Nanobody mutations against a Clostridium DUF1659 domain-containing protein

The target, a DUF1659 domain-containing protein from Clostridium: MINAIKKSSAVILTYKVGVDKKGEDVFSSQRFSKVNKAATEEEIYNFAKAMENLLAYPLYEVKRAEDFSIVKA

The starting binder, a nanobody (numbered sequentially, not by an antibody scheme): QGQLVESGGGLVQPGGSLRLSCADAGDTFSILIMAWYRQAPGKERELVARIWSLGSIEYADFVKGRFTISRDNAKSTLYLQMNSLKPEDTAMYYCARSDYDNPTPRYWGQGTRVTVSA

Folding the sequences together gives this model.
């Protein structure tokens, strides 16, 4: 039987941190690799909003990235 | 200055259980990395368990399923449930608070003593 086994889960937060000389938005991202594999999207969103408040930069994007191994039982 | 106050230590027989608590007065408790460390007499302080901002948990090898770290964000409290205690678990147990992305502790509690002996 072929299965996908979740190996890791990470959250990437992207913030708007400024505007460059040409007037274009400048973004910065943070990766959080120690994410509970069972964390819900609501929990991740609440974490992201708490981080936005702490850093005082507006959130642009919240992503969840997951890696899987494809294995044969 | 974010105060960490441990409680729940005491004297217990081998095989017994204790539940340690650590109250944190900080406003950002829910996004911080929290951990338990211990220090036995004459030994260096060592990690027991860590809980990351998004809930991933790490245990030291010597824990071997006997301890469980958890936290209650509504109460700003970190817990360590300690079961099947052994004499080698005798130590001062410290609560530690790190930054949201750096596990190196920034703040420490005063500690609570755990003694496991007949």
């Amino acid at each position: 039987m072929i299965n996908a086994i979740k190996k890791s889960s990470a959250v990437i937060l992207t913030y708007k941190v400024g505007v460059d000389k040409k007037g274009e938005d400048v973004f910065s991202s943070q990766r959080f690799s120690k994410v509970n594999k069972a964390a819900t999207e609501e929990e991740i969103y609440n974490f992201a909003k708490a981080m936005e408040n702490l850093l005082a930069y507006p959130l642009y994007e919240v992503k969840r990235a997951e890696d899987f191994s494809i294995v044969k039982a | 200055q974010g105060q960490l106050v441990e409680s729940g230590g005491g004297l217990v027989q081998p095989g017994g259980s204790l539940r340690l608590s650590c109250a944190d007065a900080g406003d950002t408790f829910s996004i911080l990395i929290m951990a338990w460390y211990r220090q036995a007499p004459g030994k260096e302080r060592e990690l027991v368990a860590r809980i990351w901002s998004l809930g991933s948990i790490e245990y030291a090898d010597f824990v071997k399923g006997r301890f469980t770290i958890s936290r209650d964000n509504a109460k700003s409290t970190l817990y360590l449930q300690m079961n099947s205690l052994k004499p080698e678990d005798t130590a001062m147990y410290y609560c530690a608070r790190s930054d949201y992305d750096n596990p190196t502790p920034r703040y420490w509690g005063q500690g609570t003593r755990v003694t496991v002996s007949a």

However plausible they seem, the structures and binding effects described here were computed, not measured.

1. The model suggested that Y100K left affinity for the target lower than in the starting design. Y100, in the binder's CDR3 loop, had rested against the target's strand residue F32 and helix residues M51 and L54. With lysine there, the binder could not be placed reliably. These target side chains are nonpolar, so a charged, flexible residue was probably a poor substitute for an aromatic ring. The starting design remained the current lead.

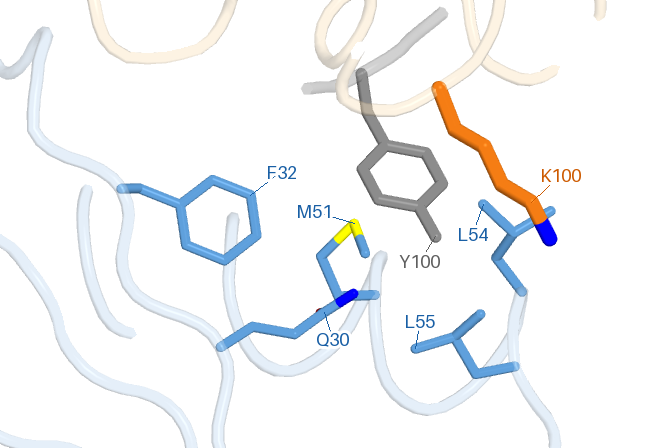
Y100K laid onto the earlier design's pose near target Q30, F32, M51, L54 and L55, with the old side chain gray, the new one orange and target residues blue. Only one of the repeated predictions is pictured each time, with dashes for its possible hydrogen bonds; the discussion ignores those that don't recur across predictions.

2. Introducing G55M into the binder left its predicted affinity about unchanged. G55, in CDR2, had made a backbone hydrogen bond to N36 in a target loop. Methionine kept that bond and laid its side chain against N36, while binder I31 gained contact with target A50. The position evidently had room for a side chain, but the added contacts brought no clear benefit, and the mutation was not kept.

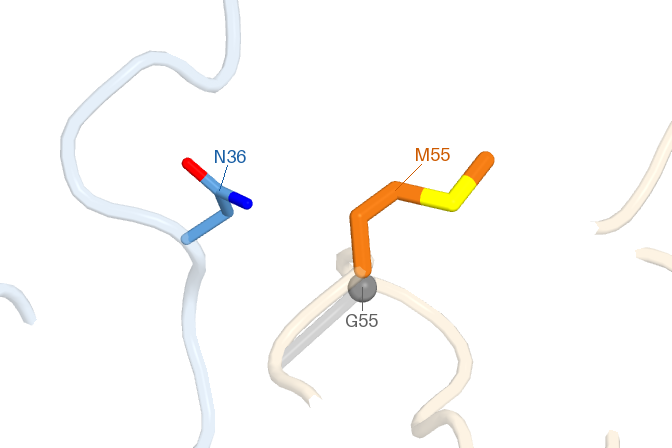
G55M beside target N36.

3. For binding to the target, S56Y was predicted to be beneficial. This CDR2 position lay against the target's loop residues K34 and V35 both before and after, and binder I31 now also reached target M51. A tyrosine ring offers far more surface than serine, and it plausibly covered the valine and the hydrocarbon stem of the lysine more fully. This candidate became the current lead.

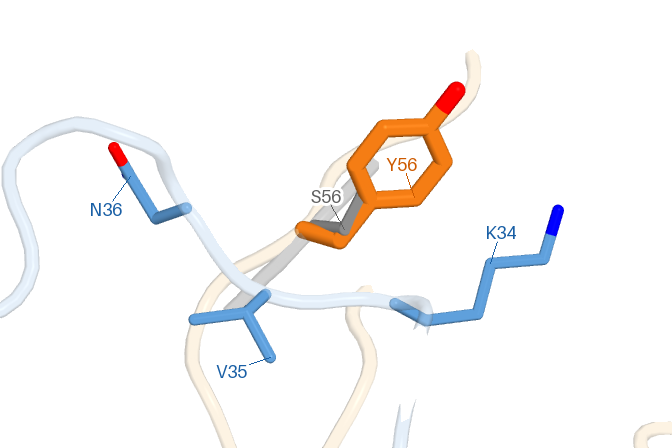
S56Y with target K34, V35 and N36.

4. The L54T substitution greatly reduced modelled affinity. The binder's L54, in CDR2, had nestled among target V11, V35, I44 and F47, with its backbone hydrogen-bonded to that of target N36. The threonine variant had no dependable binding pose. Threonine is shorter, partly polar and branched close to the backbone, so it probably filled this hydrophobic pocket poorly. Leucine was retained.

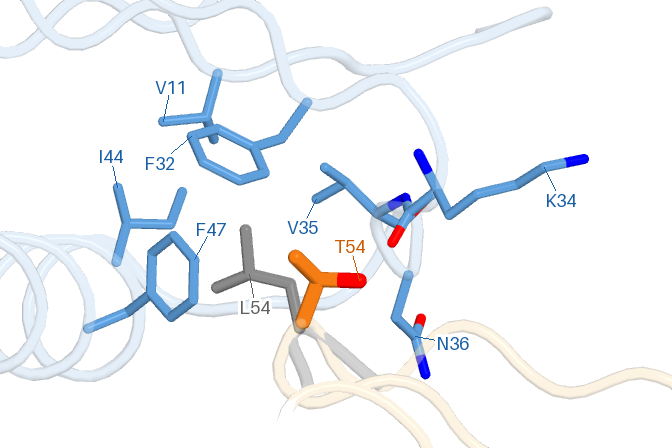
L54T laid onto the earlier design's pose, among target residues including V11, V35, N36, I44 and F47.

5. In the calculations, G55Y appeared to compromise binding severely. Glycine's backbone had bonded to target N36, whereas the tyrosine variant yielded no trustworthy complex, leaving no new contacts to explain the loss. Methionine had been tolerated here, so a strict need for glycine was unlikely. The current lead still carried only S56Y.

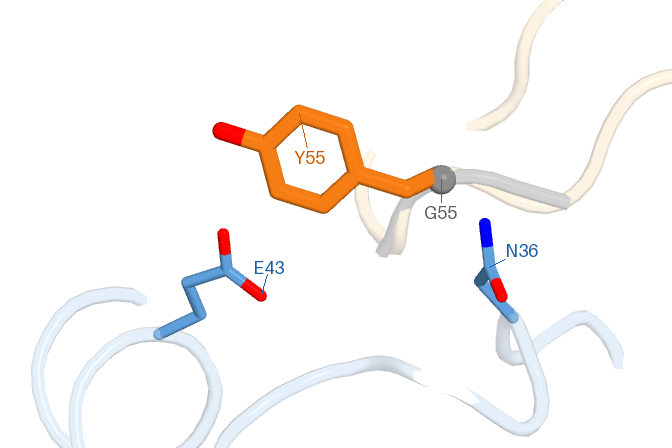
G55Y laid onto the earlier design's pose, near target N36 and E43.

6. After S53W, the predicted affinity for the target was higher. Serine at this CDR2 position had touched only target F47. Tryptophan kept that contact and extended to target F32 and K34, while the neighbouring binder L54 gained contact with target E43. The broad indole ring seemed to bridge the target's strand, loop and helix, a span beyond the reach of serine. S53W/S56Y became the current lead.

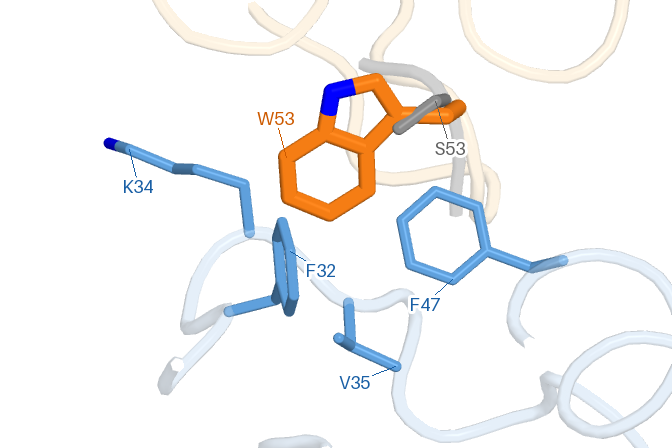
S53W with target F32, K34, V35 and F47.

7. The model suggested that S30F left affinity far lower than before. S30, in the binder's CDR1, had only grazed target F47 and A50, and phenylalanine found no lasting contact at all. Placing a large hydrophobic group near a hydrophobic surface thus did not ensure that they met. The small change in contacts did not explain so large a drop. The mutation was discarded.

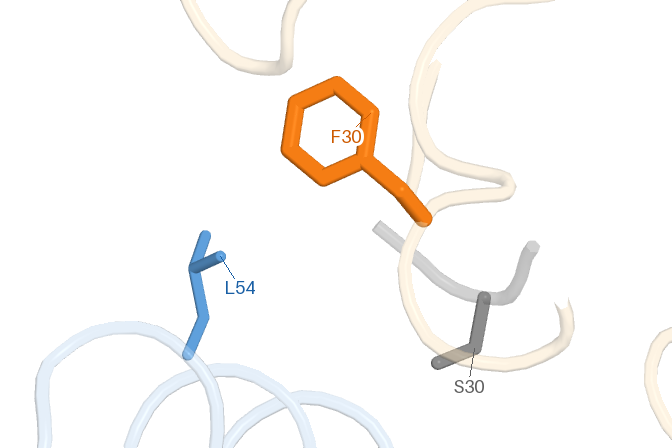
S30F near target L54, with the old binder laid onto the new pose.

8. Introducing Y56S into the binder sharply decreased its computed affinity. The restored serine still touched target K34 and formed a hydrogen bond to its backbone, but no longer met target V35. Binder W53 traded its contact with target K34 for contact with S33 and a bond to that residue's backbone, and binder Y100 reached target L55. The new hydrogen bonds apparently could not make up for the ring's coverage of the loop. Y56 stayed.

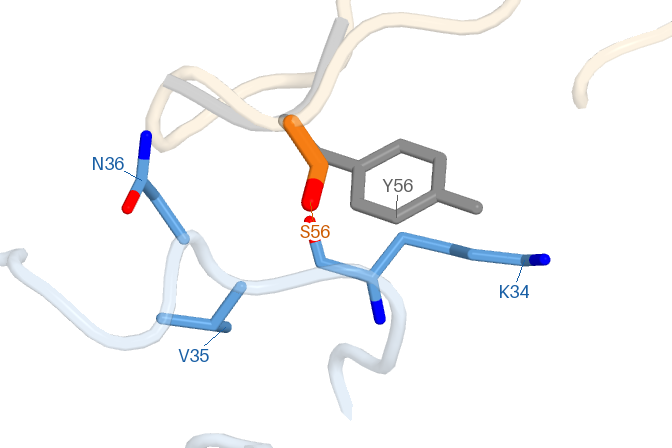
Y56S with target K34, V35 and N36.

9. For binding to the target, Y100M was predicted to be strongly detrimental. Tyrosine had spanned target F32, M51 and L54, whereas methionine held only M51. Binder W53 also left target K34 and hydrogen-bonded to the backbone of S33. Since methionine is uncharged and nonpolar, this result and Y100K together suggested that the patch called for the breadth of a ring as well as hydrophobicity. The current lead was unchanged.

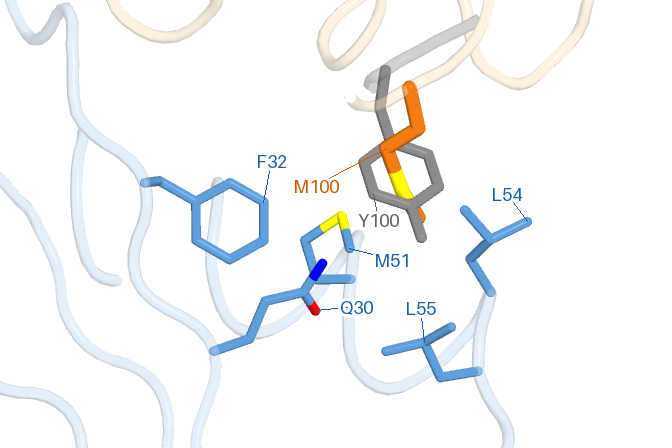
Y100M with target Q30, F32, M51, L54 and L55.

10. The N102G substitution greatly reduced predicted affinity. Neither residue at this CDR3 position touched the target consistently, yet the interface shifted. Binder I31, W53 and Y56 lost their contacts with target L54, K34 and V35, respectively, while binder Y100 gained a backbone hydrogen bond to target Q30 and contact with L55. Glycine loosens a backbone, so asparagine may have helped hold CDR3 in a shape that seated the other loops. N102 was kept.

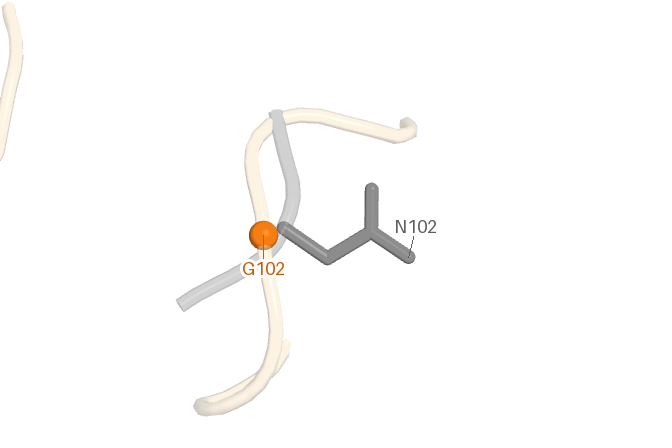
N102G with the old binder laid onto the new pose and no target residue close enough to be drawn.

11. In the calculations, Y56I appeared to weaken binding severely. Where tyrosine had lain along target K34 and V35, isoleucine left the binder without a convincing placement. Isoleucine is hydrophobic but compact and branched, which suggested that the flat face of tyrosine mattered more than nonpolar character alone. The candidate was set aside.

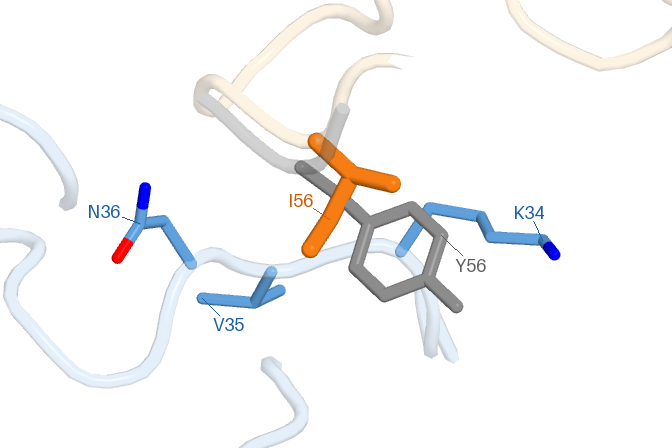
Y56I with target K34, V35 and N36.

12. After L54I, the modelled affinity was much lower. The binder's leucine had contacted target V11, V35, E43, I44 and F47, but no reliable complex emerged for its isomer. The two side chains match in size and are similarly hydrophobic, so shape was the likely cause. Isoleucine, like threonine, branches at the first side-chain carbon, whereas leucine carries its fork farther out. The current lead kept L54.

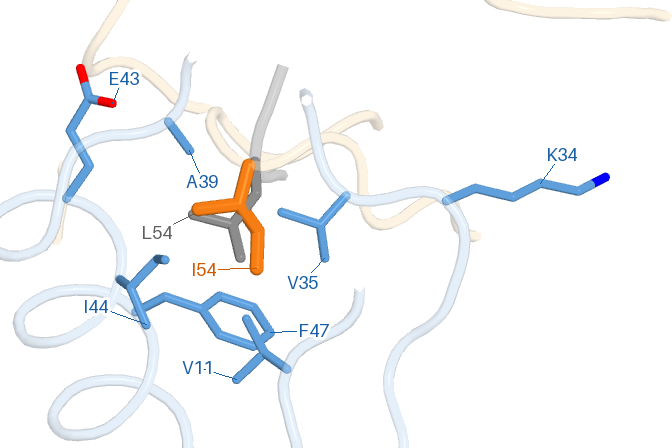
L54I among target residues including V11, V35, E43, I44 and F47.

13. The model suggested that W52G left affinity far below that of the current lead. W52, in the binder's CDR2, had leaned on target K34, the lysine that also formed a salt bridge with binder E58. With glycine, the binding pose became uncertain. Removing the indole took away a surface for the lysine to lie on and may also have made CDR2 more flexible. W52 was retained.

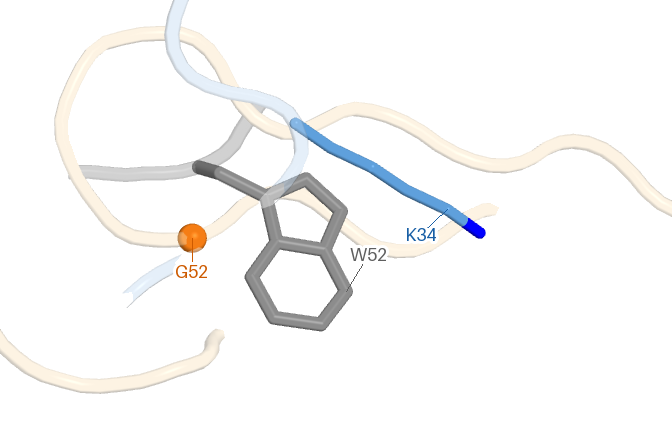
W52G beside target K34.

14. Introducing Y100L into the binder greatly decreased its expected affinity. Leucine merely brushed target L54 and lost the tyrosine's contacts with F32 and M51. As with Y100M, binder W53 gave up target K34 for a hydrogen bond to the S33 backbone. Another nonpolar replacement had fallen short, supporting the inference that the ring's reach and shape mattered. The mutation was not carried forward.

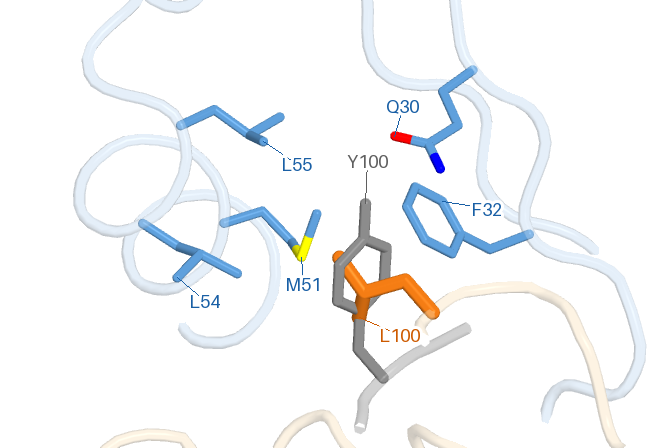
Y100L with target Q30, F32, M51, L54 and L55.

15. For binding to the target, I31M was computed to be detrimental. I31, in the binder's CDR1, had sat against the helical face formed by target F47, A50, M51 and L54. Methionine preserved most of this but lost L54. Its slimmer, more flexible chain probably covered the helix less snugly, and the partial loss was consistent with a penalty that stopped short of severe. I31 stayed.

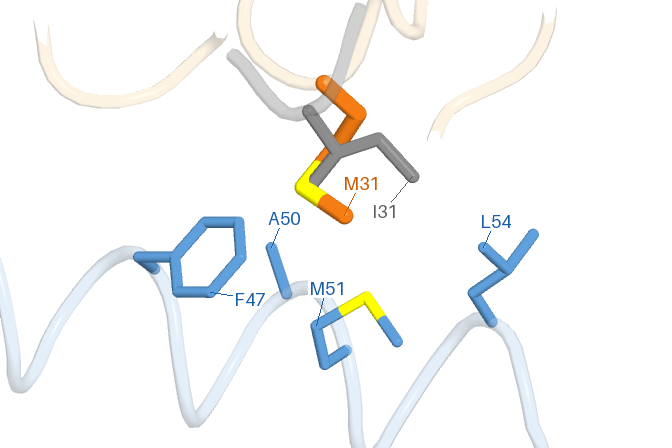
I31M with target F47, A50, M51 and L54.

16. The Y56D substitution steeply reduced predicted affinity. Aspartate touched target K34 but formed no salt bridge with it, and the contact with target V35 disappeared. Binder W53 moved from target K34 to S33, touching it and bonding to its backbone. An opposite charge near a lysine was therefore no guarantee of pairing, and the likeness to Y56S pointed to the missing ring as the cause. The current lead stood.

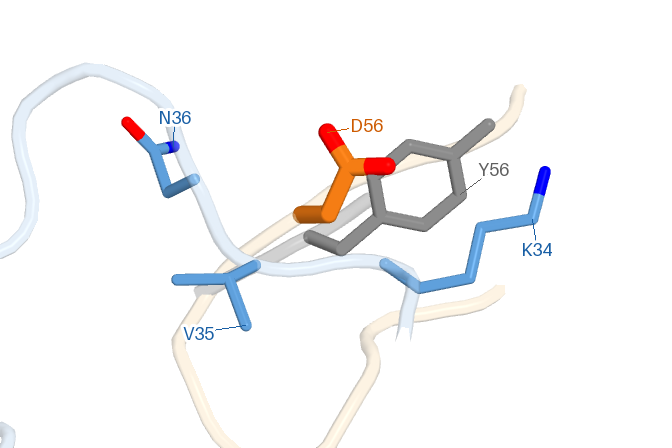
Y56D with target K34, V35 and N36.

17. In the calculations, L54D appeared to compromise binding heavily. Leucine had occupied the pocket lined by target V11, V35, I44 and F47, and the aspartate variant could not be positioned with any certainty. Burying a carboxylate among nonpolar side chains is costly, and the nearby target E43 may have added repulsion. This candidate was dropped.

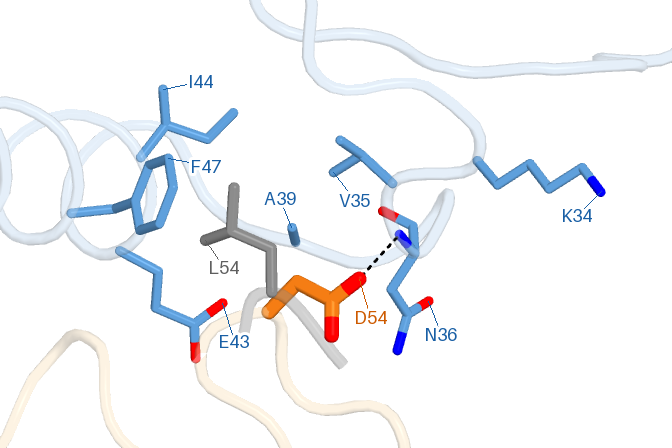
L54D among target residues including V35, N36, E43, I44 and F47.

18. After G55Y, this time made on S53W/S56Y, the predicted affinity was higher. Tyrosine preserved the backbone hydrogen bond to target N36 and added contacts with N36 and E43. The same mutation had fared very poorly in candidate 5, which differed only in having serine at binder position 53. W53 may have settled CDR2 so that the new ring could lie against the target, though the contacts did not establish how. S53W/G55Y/S56Y became the current lead.

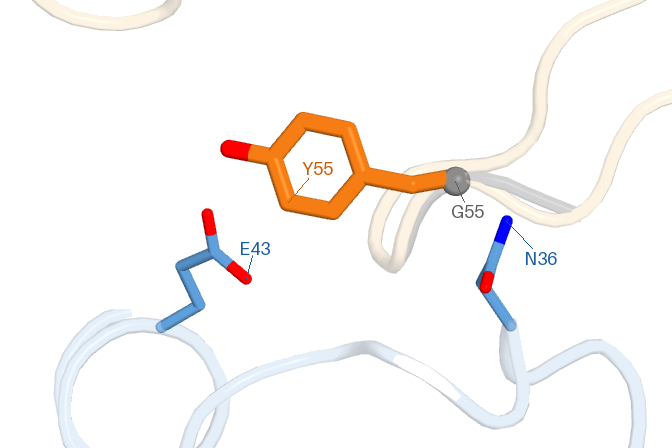
G55Y with target N36 and E43.

19. The model suggested that L54V left affinity lower than before. Valine kept the backbone bond with target N36 and the contacts with V35 and F47, but fell short of V11, E43 and I44. Binder Y100 also lost a hydrogen bond to target Q30 that was present in the current lead. The shorter side chain seemed to fill only part of the pocket, and leucine was kept.

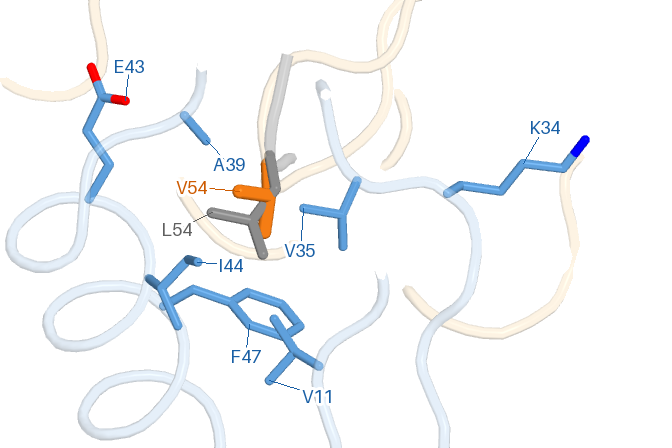
L54V among target residues including V11, V35, E43, I44 and F47.

The best design overall was candidate 18, S53W/G55Y/S56Y. Its interface was modelled with confidence, and it was predicted to bind far better than the starting nanobody.

Its sequence: QGQLVESGGGLVQPGGSLRLSCADAGDTFSILIMAWYRQAPGKERELVARIWWLYYIEYADFVKGRFTISRDNAKSTLYLQMNSLKPEDTAMYYCARSDYDNPTPRYWGQGTRVTVSA

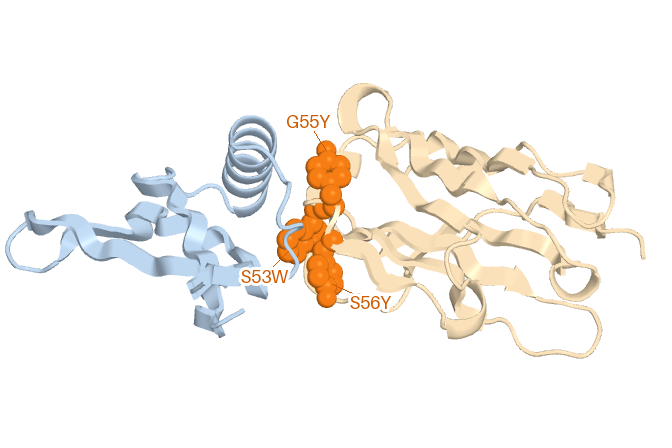
The whole final complex, with the target pale blue, the binder pale orange and the side chains of S53W/G55Y/S56Y shown as orange spheres.

Against this target, the predictions favored a binder whose CDR2 placed a leucine among aromatic residues. Binder L54 filled the pocket of target V11, V35, I44 and F47 while its backbone bonded to N36. Binder W52, W53 and Y56 gathered around target K34, with binder E58 supplying the opposite charge and W53 also bridging target F32 and F47. Binder Y55 added contact with target N36 and E43, but helped only when W53 was present. On the adjoining nonpolar surface, the predictions favored isoleucine at binder position 31 against the target helix, and tyrosine at position 100 to span target F32, M51 and L54 and bond to Q30.

The predictions disfavored shorter, polar or beta-branched residues at binder position 54, non-aromatic residues at 56 and 100, methionine at 31, phenylalanine at 30, and glycine at 52 or 102, even though 102 made no lasting contact itself. Hydrophobicity alone was not enough: the better designs had side chains whose shape and reach matched the target surface.